Researcher: A glutamine on one helix of the target sits where the nanobody's CDR2 and CDR3 meet, with a target strand running nearby. The target is a DUF3301 domain-containing protein from Gammaproteobacteria.

The target sequence is: MSDLLWLATLGTGLWYWWDTVRTQEIAREAGKRACRQAEVQFLDDSVERKRQWFRRNSLGRIQLCRLYFFEFTSDGSQRYQGRVVMFGQSAREVELDAYRIPDEEP

The starting nanobody is: QVQLVESGGGLVQAGGSLRLSCAASGYIDDSYNFGWFRQAPGKEREGVAAMASDGILTLYADSVKGRFTISRDKGKNTVYLQMDSLKPEDTATYYCAAYKSFAYFGKPDQWGQGTQVTVSS

Modeller: That glutamine is Q37, numbering each chain sequentially rather than by an antibody scheme. Every structure and binding outcome here is computed, not measured. Each trial is compared with the reference, the best design so far.

Researcher: Does L57F, in CDR2, damage binding?

Modeller: It does; predicted binding suffers badly. The binder's L57 packs between A34 and Q37 on the target's helix and V94 and L96 on its strand. Phenylalanine yields no reliable pose, so I can only infer that its rigid ring is a poor fit there.

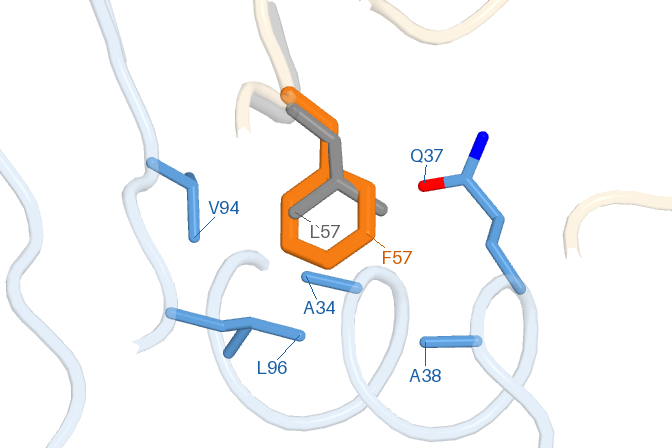
L57F laid onto the earlier pose near target A34, Q37, V94 and L96, with the old side chain gray, the new one orange and target residues blue. The close-ups each come from a single predicted structure, whose polar contacts are dashed; the description keeps to bonds found in a majority of the models.

Researcher: What's the verdict on L57E?

Modeller: Unfavorable: much weaker predicted binding, again without a trustworthy pose. Glutamate would put a charge into leucine's largely nonpolar seat, probably giving up water with nothing to compensate.

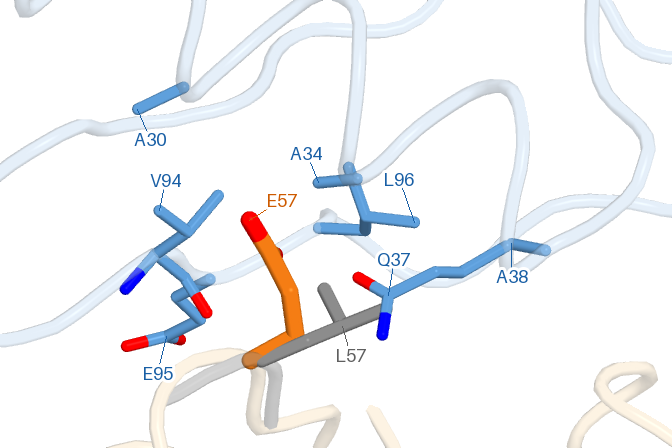
L57E laid onto the earlier pose near target A34, Q37, V94 and L96.

Researcher: Does F102I, in CDR3, improve, impair or maintain binding?

Modeller: It likely maintains it. The binder's F102 rests against the target's Q37 and A38, while isoleucine only grazes them. That suggests close packing by the ring is dispensable. The reference keeps phenylalanine.

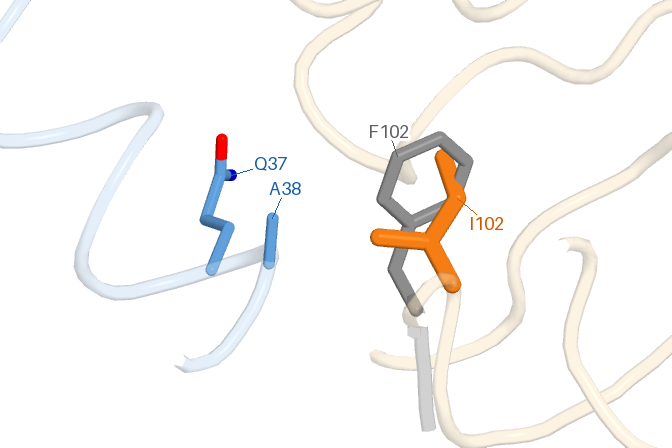
F102I beside target Q37 and A38.

Researcher: Would you anticipate F102D binding less well than the reference?

Modeller: Yes, far weaker binding is anticipated, and the complex cannot be placed with confidence. Since isoleucine is tolerated, losing the ring is an unlikely explanation. Aspartate's charge may be unwelcome against this helix, with the target's acidic E39 close by.

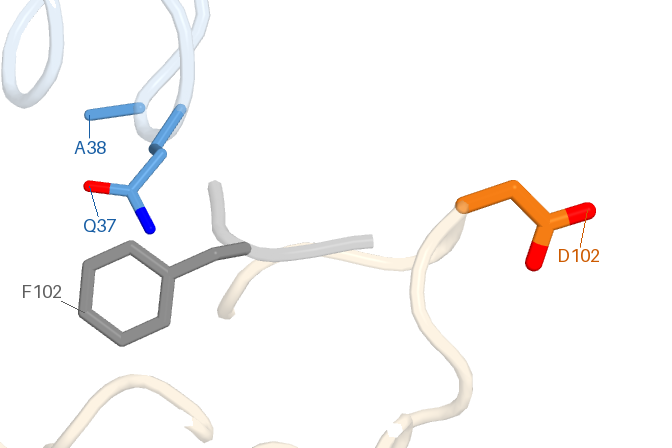
F102D laid onto the earlier pose beside target Q37 and A38.

Researcher: Is the T58K version, changed in CDR2, a better binder than the reference?

Modeller: Yes, it is predicted to be better. The binder's T58 hydrogen-bonds to the target's E93 and pairs backbone to backbone with V94 and L96. Lysine keeps that pairing, lies along E93 and forms a salt bridge with it. Reach and positive charge plausibly suit this acidic strand. T58K joins the reference.

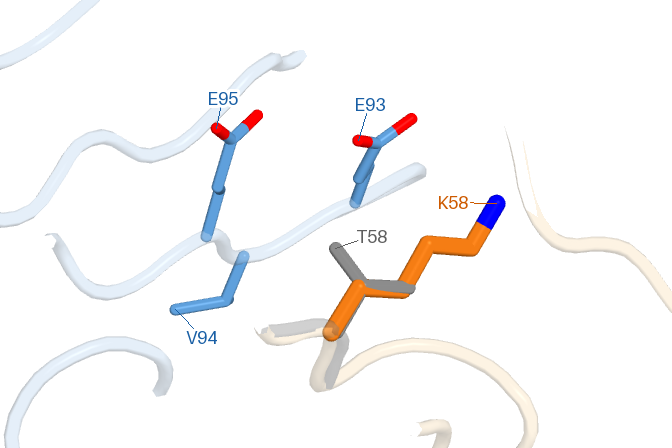
T58K beside target E93, V94 and E95.

Researcher: What is the expected effect of I56F, also in CDR2?

Modeller: It is expected to diminish binding. The binder's I56 packs against the target's E93 and V94. Phenylalanine retains the backbone hydrogen bond to V94, but its ring lies on A91 and R92 instead. The new packing seems a poor exchange for the old.

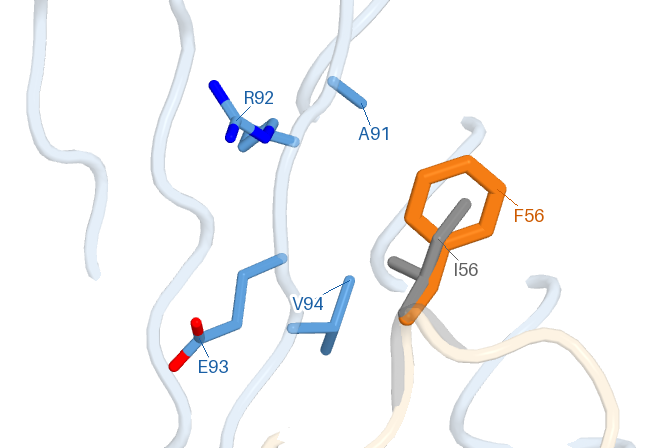
I56F beside target A91, R92, E93 and V94.

Researcher: Does D54Y, in the same loop, damage binding?

Modeller: It does; predicted binding drops sharply. The binder's D54 hydrogen-bonds to the target's Q37, and with tyrosine no dependable pose emerges. Perhaps the ring both removes that bond and crowds the helix.

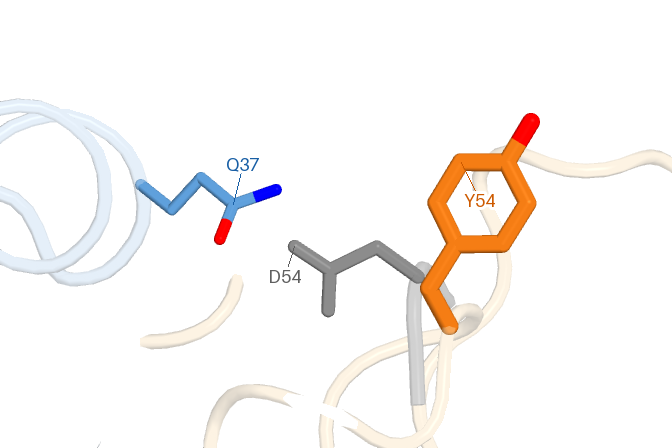
D54Y beside target Q37.

Researcher: What's the verdict on D54A?

Modeller: Unfavorable: weaker predicted binding, though less so than with tyrosine. Alanine bonds to the target's Q37 only through its backbone. Nearby, the binder's L57 trades target A34 for A38, and I56 picks up A91. I infer that aspartate's side chain helps hold the loop in position.

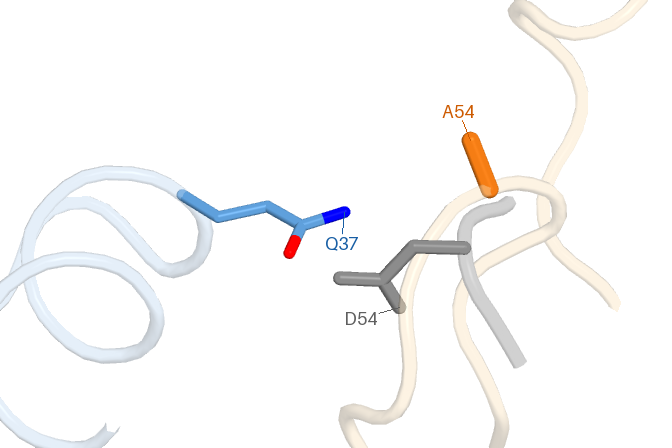
D54A beside target Q37.

Researcher: Does L57I improve, impair or maintain binding?

Modeller: It likely impairs it. Isoleucine still meets the target's A34 and Q37 but loses leucine's packing on V94 and L96, and the binder's D54 loses its bond to Q37. The two side chains are equally large and greasy, so shape appears to matter: isoleucine branches closer to the backbone and fails to span helix and strand.

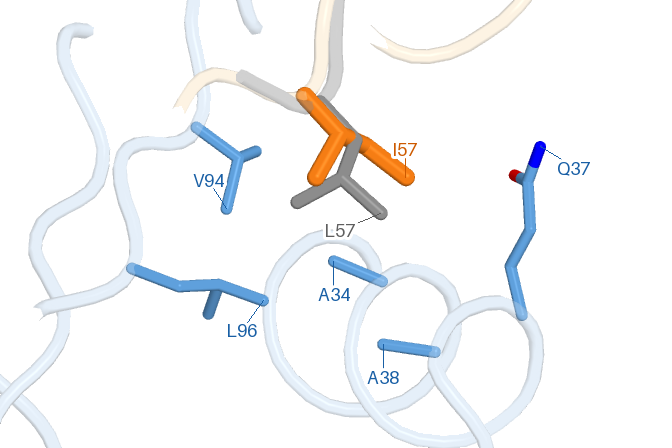
L57I near target A34, Q37, V94 and L96.

Researcher: Would you anticipate F105Y, in CDR3, binding less well than the reference?

Modeller: No, better binding is anticipated. The binder's F105 has no lasting contact with the target, whereas tyrosine packs on I101 in a target loop. The added hydroxyl may help settle the ring there, since it allows hydrogen bonding without sacrificing aromatic surface. F105Y is carried forward alongside T58K.

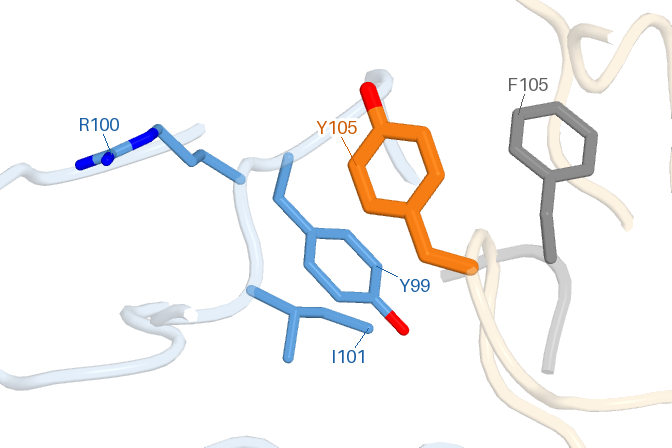
F105Y near target Y99, R100 and I101, with the old binder laid onto the new pose.

Researcher: Is the reversion K58T a better binder than this reference?

Modeller: No, it is predicted to be poorer. Backbone pairing with the target's V94 and L96 survives, but the salt bridge and packing on E93 give way to a hydrogen bond. That supports crediting lysine's side chain for the earlier gain.

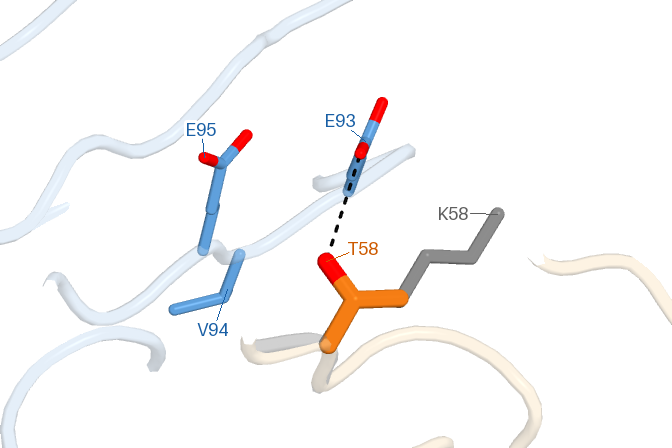
K58T beside target E93, V94 and E95.

Researcher: What is the expected effect of L59Y, in CDR2?

Modeller: It is expected to diminish binding greatly. In the reference, the binder's L59 packs on the target's A98 and Y99; tyrosine leaves them and merely brushes L96. The binder's K58 also loses its backbone bond to L96, framework Y60 comes off target E95, and F102 comes off target A38. A new salt bridge from binder K65 to E95 does not make up for this. The bulkier ring probably pries the strand pairing apart.

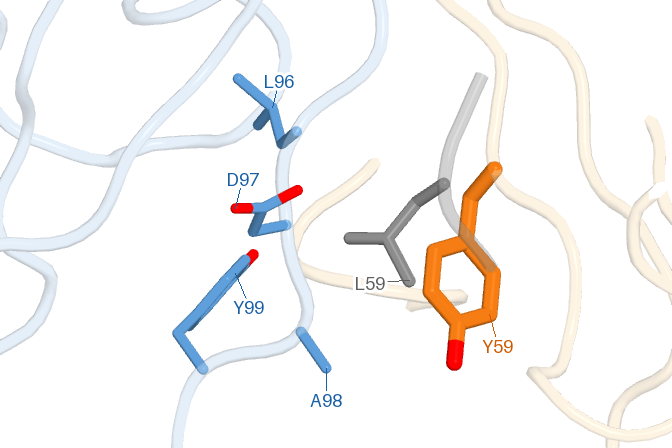
L59Y near target L96, D97, A98 and Y99.

Researcher: Does S101R, in CDR3, damage binding?

Modeller: It doesn't; predicted binding improves. The binder's S101 hydrogen-bonds to the target's E39 in the starting design, but hardly reaches it in the current reference. Arginine forms a salt bridge with E39, so a long, positive side chain again seems to suit a target glutamate. The reference now carries T58K/S101R/F105Y.

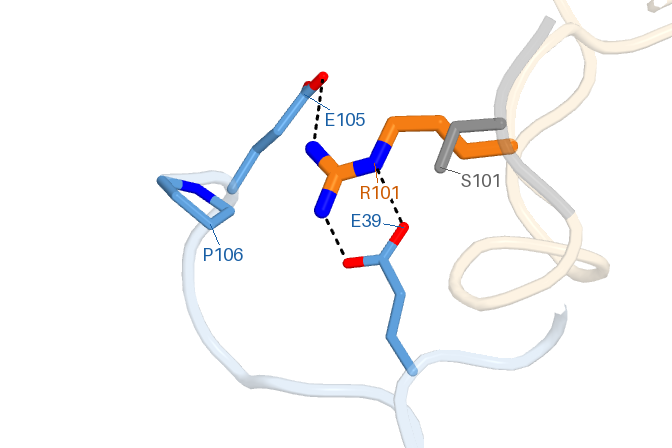
S101R near target E39, E105 and P106.

Researcher: What's the verdict on K58T with that arginine present?

Modeller: Unfavorable: much weaker predicted binding. Threonine again offers the target's E93 a hydrogen bond in place of a salt bridge and packing. This time the binder's Y105 also loses a hydrogen bond to the backbone of target Y99, which may explain the steeper fall. Arginine elsewhere apparently cannot stand in for this lysine.

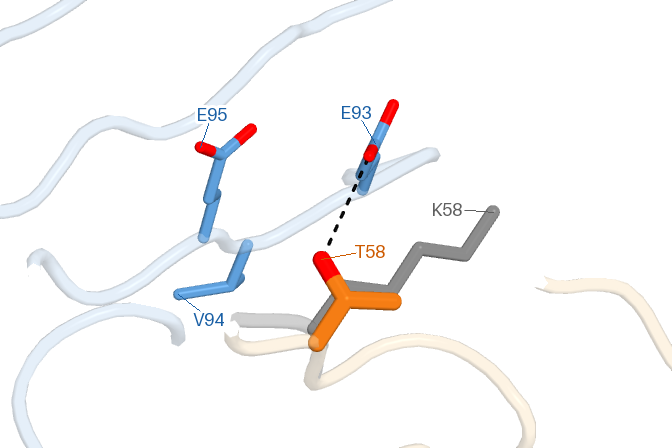
K58T beside target E93, V94 and E95.

Researcher: Does A52N, in CDR2, improve, impair or maintain binding?

Modeller: It likely impairs it. The binder's A52 scarcely meets the target's Q37. Asparagine gains a hydrogen bond to Q37, but the binder's D54 loses its own. The newcomer seems to displace a better-placed partner.

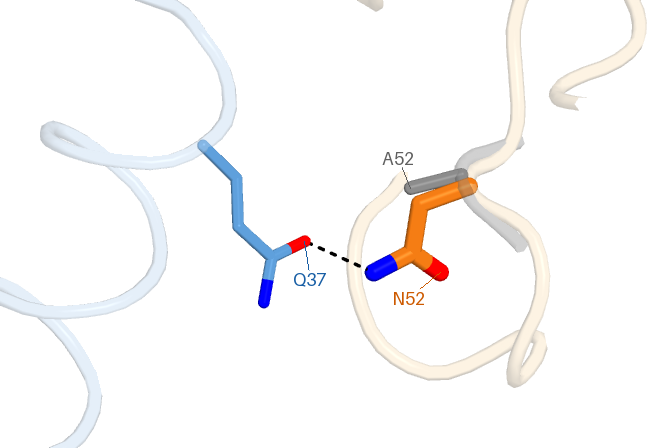
A52N beside target Q37.

Researcher: Would you anticipate K58H binding less well than the reference?

Modeller: Yes, far weaker binding is anticipated. Histidine preserves the backbone pairing with the target's V94 and L96, but leaves E93 and packs on E95. Being shorter and mostly uncharged at neutral pH, it probably lacks, as threonine does, what the E93 salt bridge requires.

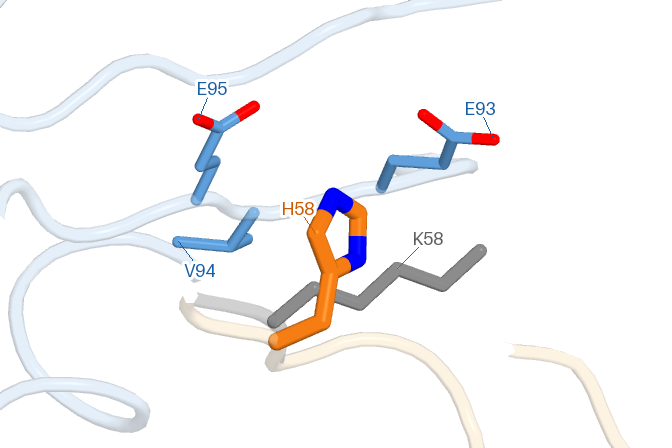
K58H beside target E93, V94 and E95.

Researcher: Which design is best overall?

Modeller: T58K/S101R/F105Y, which has a confidently modelled interface and is predicted to bind far better than the start.

Its sequence is: QVQLVESGGGLVQAGGSLRLSCAASGYIDDSYNFGWFRQAPGKEREGVAAMASDGILKLYADSVKGRFTISRDKGKNTVYLQMDSLKPEDTATYYCAAYKRFAYYGKPDQWGQGTQVTVSS

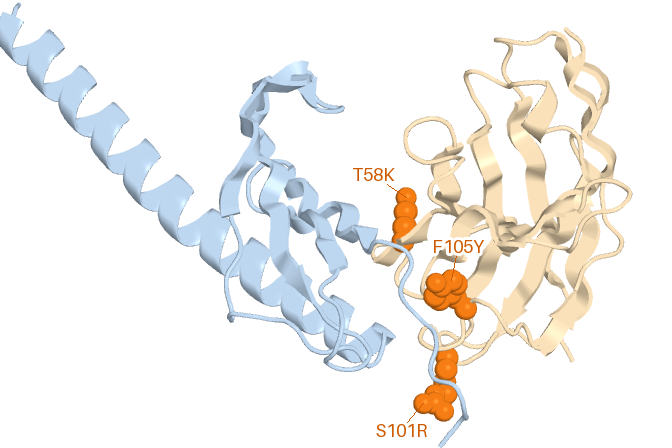
The whole final complex, with the target pale blue, the binder pale orange and the side chains that differ from the start as orange spheres.

Researcher: What does this target want from a binder?

Modeller: The predictions favor a CDR2 that pairs its backbone with the target's V94 and L96, with closely fitting aliphatic side chains around it. These are I56 against target E93 and V94, L57 between helix and strand, and L59 along target L96 to Y99. The binder's D54 is best kept as the partner of Q37, and in the final model it also forms a salt bridge with target R33.

They also favor long, positive side chains facing the target's glutamates, K58 for E93 and R101 for E39. The binder's Y105 is preferred over phenylalanine, packing on target Y99 and I101 and bonding to Y99's backbone. Binder position 102 accepts either phenylalanine or isoleucine.

The predictions argue against the aromatic rings tried at binder positions 54, 56, 57 and 59, and against acids at 57 and 102. They also disfavor shortening K58, trimming D54 to alanine, swapping L57 for isoleucine, or adding a rival partner for the target's Q37 at binder position 52.